Fitting a minibinder to a helix and a strand edge

A protein surface that mixes greasy side chains with exposed backbone poses a chemical problem. A binder has to cover the hydrocarbon while giving nearby polar groups something to replace the water they lose. Our target, a pseudouridine synthase from an unclassified Spiroplasma, offers such a surface where a helix lies beside a strand, and the binder is a 93-residue miniprotein. All structures and binding changes here are computer predictions, with no laboratory measurement behind them.

The target sequence: MKKERLQKIIAMRGYCSRRKAEQLILAGKVAVNEQIITELGFKVEVNAKITVNGELLPAEQENIYLAFNKPIGCITTSLDDPLGRKTVFDYLQDITVRIYPIGRLDYYTSGLLLLTNDGNFANLIMHPTHGINKVYEVAVKGKITFTTINNLLNGVLIDDDFLAKAVQVKLLRVNSKQQSYMLAITIQDGHNQQIRKMIKAINGKVLALKRVAVGILTLSGISEGHYRLLTNNEVKQLEIMAKKNNP

The starting binder: DIEDDFDDVRVRYVEDEDGDERSVQVRISPDDDDDDFDDDDSAFQPIPLGFIKDNGEITFIMEVTDEDGDESEFEITLTRKGNKVKAKVRRIR

In silico complex, binder last:
Amino acid sequence: MKKERLQKIIAMRGYCSRRKAEQLILAGKVAVNEQIITELGFKVEVNAKITVNGELLPAEQENIYLAFNKPIGCITTSLDDPLGRKTVFDYLQDITVRIYPIGRLDYYTSGLLLLTNDGNFANLIMHPTHGINKVYEVAVKGKITFTTINNLLNGVLIDDDFLAKAVQVKLLRVNSKQQSYMLAITIQDGHNQQIRKMIKAINGKVLALKRVAVGILTLSGISEGHYRLLTNNEVKQLEIMAKKNNP
Amino acid sequence: DIEDDFDDVRVRYVEDEDGDERSVQVRISPDDDDDDFDDDDSAFQPIPLGFIKDNGEITFIMEVTDEDGDESEFEITLTRKGNKVKAKVRRIR
């Protein structure tokens, strides 16, 4: 097993700078295999069990990237829900690595949700200036006219201060029994309940809402309540798309 | 036998109550009596003309439930040229 200096391993695992790690070692805040080490330059195996300030410093982990087809009736946050509602993590119990959602979908919203343990990737995809296209299918009841479509494209004011606009609006289906339109709406931001508020602003009623695409990713091959891993190419292509909009 | 995609398809313009905007109604029926359009068209949801660019076309699915409760799906292609809209229909289910 290759051995490295303790302060270098602490920095390689992303806890702090090498200089800061040296200070922590000298202060007696670092333990290797449950033994406090105060010697600078002490060499340990690169996979050694290390604690800093009494907390386990996790070994470097491979990144994981999921595409999950979220059903309605569950929330994207895992902790501190006062209503005790079902979460997306109840469907992902076979995933042993700690992951978190990239953004969120509302309780009654279904469809494509990405999850990862890679914080840099998550921030890259979520940041509004990166302009990743998100496509929603929405069933709308109400009067849909040329004016209301143009309002969606040019922008509608939601929450009194946010101008929300669609990049594209397409008609997919018309249902005679429900007297409803199924629209595909593309947006590039992620304001809270944005699609629902935009439809409300044009006096429409949302009957159903499903996110069907994020960038190049779709729900193809993913059954409701199930997931698949992203390929390395898919991760790279999403990173390229996001970086092109904010180099 | 497979029915002709052009059979029993009628298109008319419908303006909103204020006359501001036009929509298109599509009716799928074997009956070509003009009076039936007025009675039956209240059951079909208008499609805003703004979905169809000039010299463009759109394709969408029309889900129809008849009076017996039987459901059918039709693929509708609307082609716009100036003020005229033509429809092609293909039964899916």

At the outset, the binder's third strand pairs with the target backbone from Leu172 to Ser176. A binder loop that includes Gln45, Pro48 and Phe51 reaches from target Tyr181 across to Ile149, while binder Glu21 meets the start of the helix. Each step mutates the working design, the best one so far, and is compared with it.

The first step combines Phe44 to Val with Phe51 to Leu, and the pair is expected to help binding. Binder Phe44 has no steady contact, whereas the valine rests against target Val174. Phe51 spreads over target Ile144, Ile149, Lys170, Leu171 and Leu183, and the smaller leucine keeps only Ile149 and Leu171. Aliphatic side chains may fit these greasy surfaces more comfortably, but neither mutation can be credited alone. Both enter the working design.

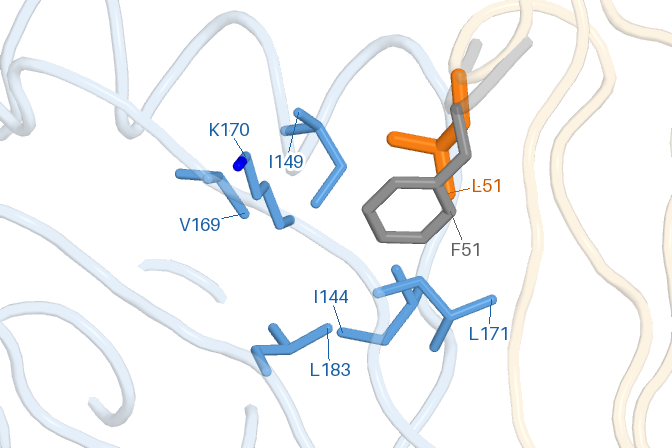
Phe51 to Leu near target Ile149 and Leu171, with the old side chain gray, the new one orange and target residues blue. Throughout, dashed lines are the polar contacts of just the one model drawn; the description keeps to bonds found in a majority of the models.

Gly50 to Trp is predicted to be severely damaging. The binder's glycine only grazes target Phe146, and with tryptophan there the complex has no reliable placement. The large ring probably lacks room beside the helix, or the loop may lose a shape it needs. Glycine stays.

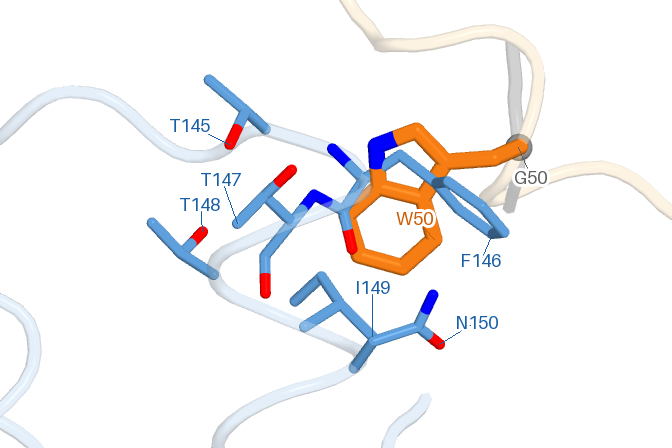
Gly50 to Trp, overlaid on the earlier design's pose, near target Phe146, Ile149 and Asn150.

On the binder's fourth strand, Glu73 to Leu is expected to hurt. The glutamate forms a salt bridge with target Arg173, which the leucine hardly reaches. A hydrocarbon may be poorly suited to this charged neighborhood, and the mutation is dropped.

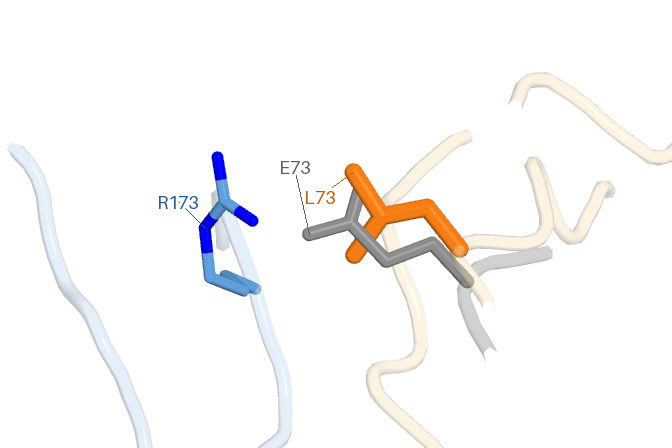
Glu73 to Leu beside target Arg173.

Shortening Glu21 to Asp is also predicted to be damaging. The binder's glutamate hydrogen-bonds to target Thr147 and to the backbone of Phe146 and Thr147, a natural job for a carboxylate at the start of a helix. Aspartate loses the Phe146 bond but adds one to Thr145, and binder Asp16 gains a salt bridge with target Lys143. This exchange does not clearly explain the setback. Glutamate remains.

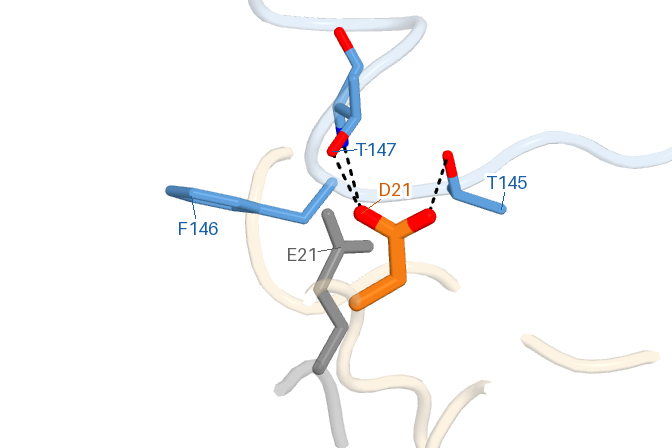
Glu21 to Asp near target Thr145, Phe146 and Thr147.

With Pro48 to Thr, the expectation is that binding is badly hurt. The binder's proline lies against target Ile144, Thr145 and Phe146, while the threonine variant cannot be positioned with confidence. Proline's ring restricts the backbone, so it plausibly holds the loop in shape as well as supplying a nonpolar surface. It is retained.

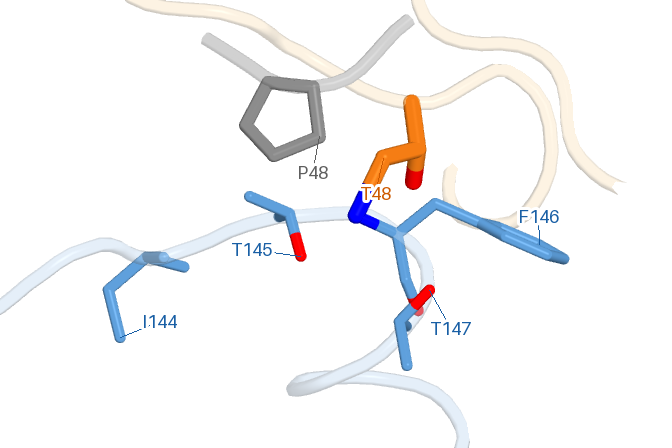
Pro48 to Thr near target Ile144, Thr145 and Phe146.

Glu73 to Gln is predicted to be tolerated, with no real change. The binder's glutamine makes no lasting target contact, so the salt bridge to Arg173 appears dispensable. The earlier trouble with leucine may therefore reflect its greasiness more than the missing charge. Without a gain, the working design keeps glutamate.

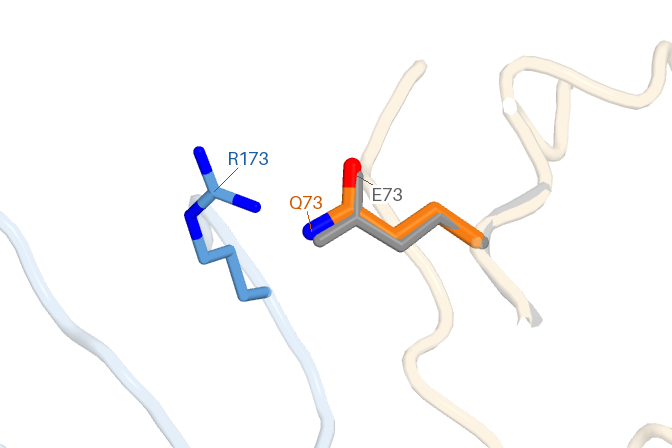
Glu73 to Gln beside target Arg173.

Changing Gln45 to Asp is predicted to do heavy damage. The binder's glutamine lies along target Gln179, Ser180 and Tyr181 and hydrogen-bonds to the Gln179 backbone. With aspartate, no dependable pose emerges. A shorter, charged side chain that cannot donate a hydrogen bond is likely a poor substitute here, and glutamine stays.

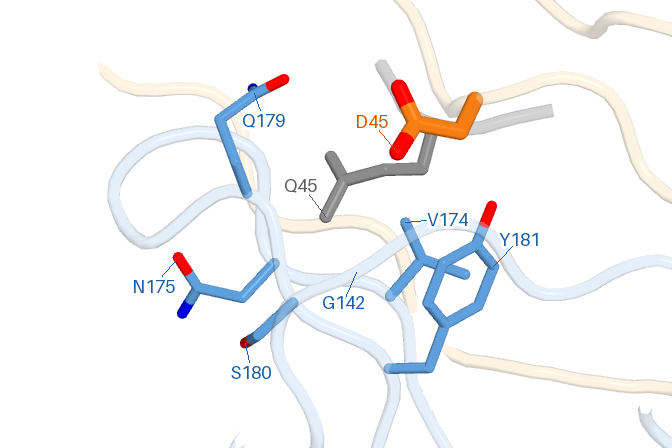
Gln45 to Asp, overlaid on the earlier design's pose, near target Gln179, Ser180 and Tyr181.

Gly50 to Asn is predicted to be advantageous. Where glycine offers almost nothing, the binder's asparagine nestles against target Phe146 and Ile149 and hydrogen-bonds to Asn150 and the Phe146 backbone. A compact amide seems to suit a spot that tryptophan does not. Nearby, binder Arg22 picks up target Phe146, Pro48 meets Ile149 and Leu51 reaches Val169, although Glu21 loses its bonds to the helix backbone. Asn50 joins the working design.

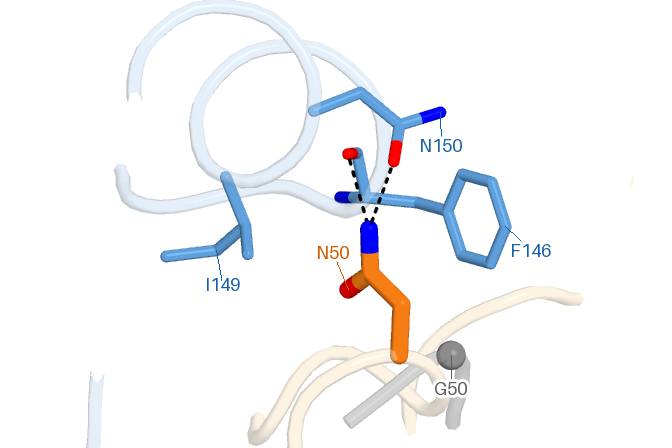
Gly50 to Asn among target Phe146, Ile149 and Asn150.

For Asp35 to Thr, the prediction is essentially no change. Neither residue in this binder loop holds a contact with the target, and the mutation is not carried forward.

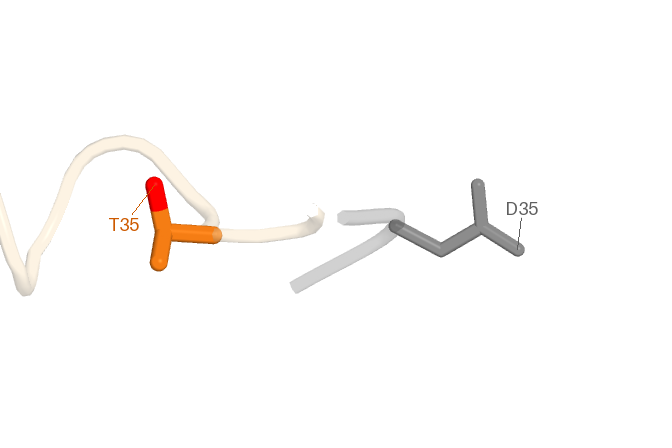
Asp35 to Thr, with the old binder overlaid on the new pose and no target residue close enough to draw.

Phe74 to Trp is likewise expected neither to help nor to hurt. Neither ring engages the target from the binder's fourth strand, though binder Gln45 gains contact with target Val174. Phenylalanine stays.

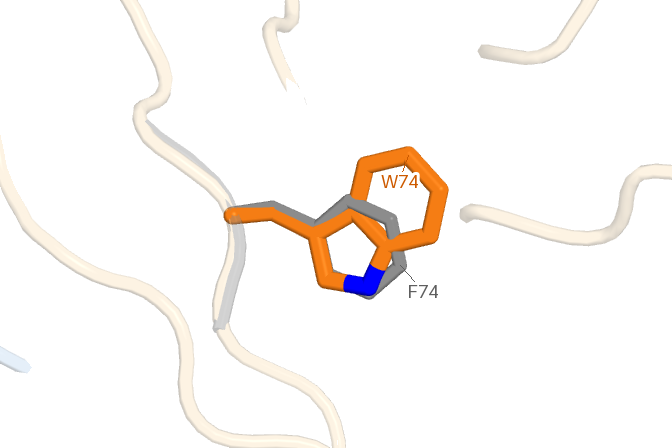
Phe74 to Trp, with no target residue close enough to draw.

Lengthening Asn50 to Gln is expected to hurt a great deal. The binder's glutamine still touches target Phe146 and Ile149 and bonds to Asn150, but the hydrogen bond to the Phe146 backbone disappears. Binder Met62 also leaves target Val174 as Gln45 moves onto it. The extra methylene may put the amide out of register and nudge the binder's seating. The working design keeps asparagine.

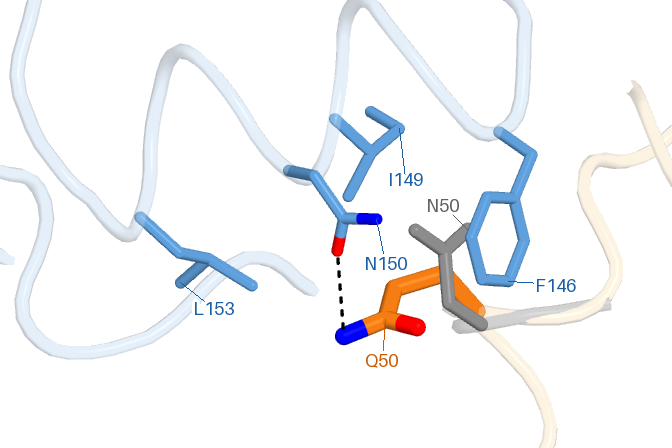
Asn50 to Gln near target Phe146, Ile149 and Asn150.

Phe37 to Trp is predicted to be tolerated, leaving binding about level. This binder loop position has no steady target contact with either ring. Binder Gln45 loses its bond to the target's Gln179 backbone at no apparent cost, and the mutation is set aside.

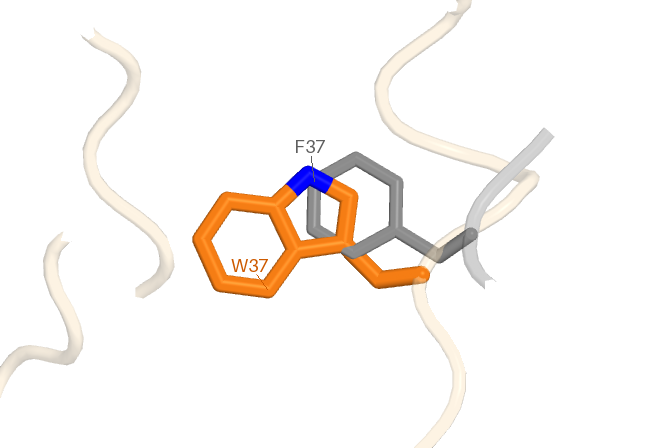
Phe37 to Trp, with no target residue within drawing distance.

On the binder's second strand, Arg22 to Tyr is predicted to be strongly damaging. Arginine leans on target Phe146 and hydrogen-bonds to Thr147, while tyrosine keeps only the Phe146 contact. Again Gln45 replaces Met62 against target Val174. A rigid ring may be unable to combine packing and polar contact as flexible arginine does, so Arg22 remains.

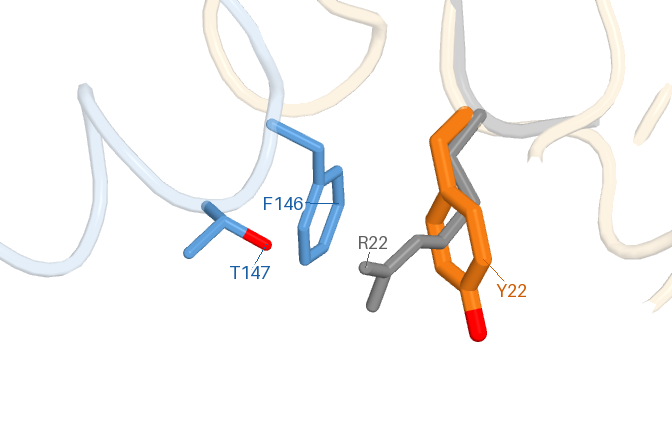
Arg22 to Tyr near target Phe146 and Thr147.

Ile58 to Leu is expected to help. From the binder's third strand, isoleucine just brushes target Leu171, whereas leucine settles against it. Moving the branch point one carbon outward probably places the same amount of hydrocarbon to better effect. Binder Glu21 also recovers its hydrogen bonds to target Thr147 and the helix backbone, while Gln45 loses its bond to Gln179. Leu58 is kept.

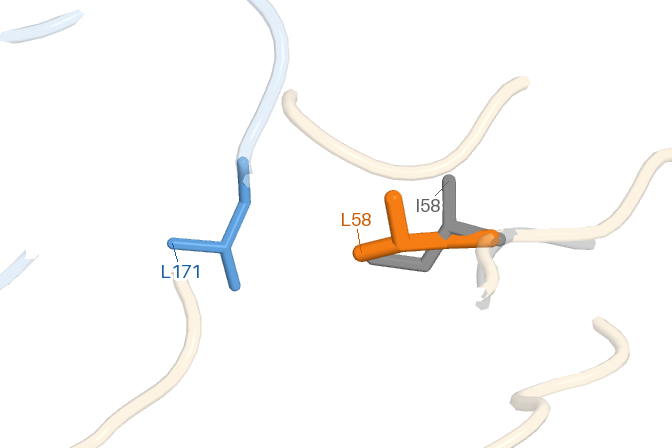
Ile58 to Leu beside target Leu171.

Ser29 to Asn is predicted to make no appreciable difference. Neither side chain on the binder's second strand makes steady contact with the target, and serine stays.

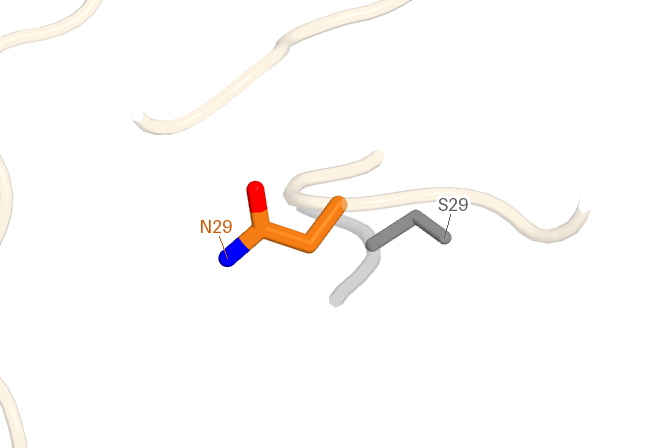
Ser29 to Asn, with no target residue near enough to draw.

The best design overall carries Phe44 to Val, Gly50 to Asn, Phe51 to Leu and Ile58 to Leu. It is predicted to bind far better than the start, with a confidently modelled interface.

Its sequence: DIEDDFDDVRVRYVEDEDGDERSVQVRISPDDDDDDFDDDDSAVQPIPLNLIKDNGELTFIMEVTDEDGDESEFEITLTRKGNKVKAKVRRIR

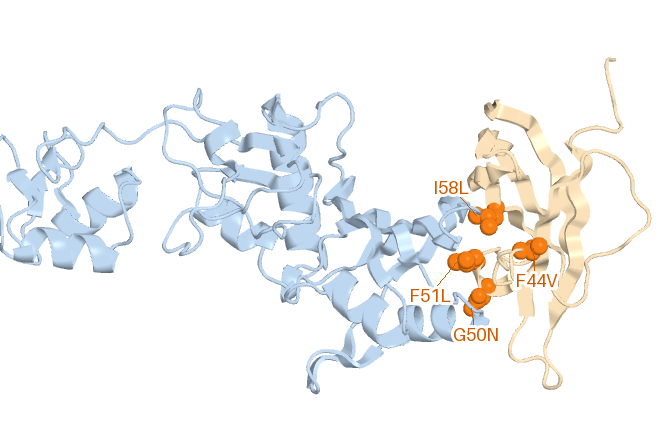
The final complex, with the target pale blue, the binder pale orange and the side chains that differ from the start as orange spheres.

The predictions favor a binder that pairs its backbone with target Leu172, Val174 and Ser176, here through Ile61, Glu63 and Thr65, and covers the adjoining greasy surface. Binder Ile47, Leu58 and Phe60 meet target Leu171, and Met62 meets Val174. Leu51 covers Ile149 and Val169, though its benefit is seen only together with Val44.

At the target helix, the favored binder side chains are a rigid proline at 48, a compact asparagine at 50, glutamate at 21 and arginine at 22. Against target Gln179 and Tyr181, glutamine is preferred at 45. Position 73 appears to want polarity without needing charge, and the mutations at 29, 35, 37 and 74 offer no predicted gain. The models argue against tryptophan or glutamine at 50, threonine at 48, aspartate at 21 or 45, tyrosine at 22 and leucine at 73. Around the helix especially, a single methylene too many or too few is enough to weaken predicted binding.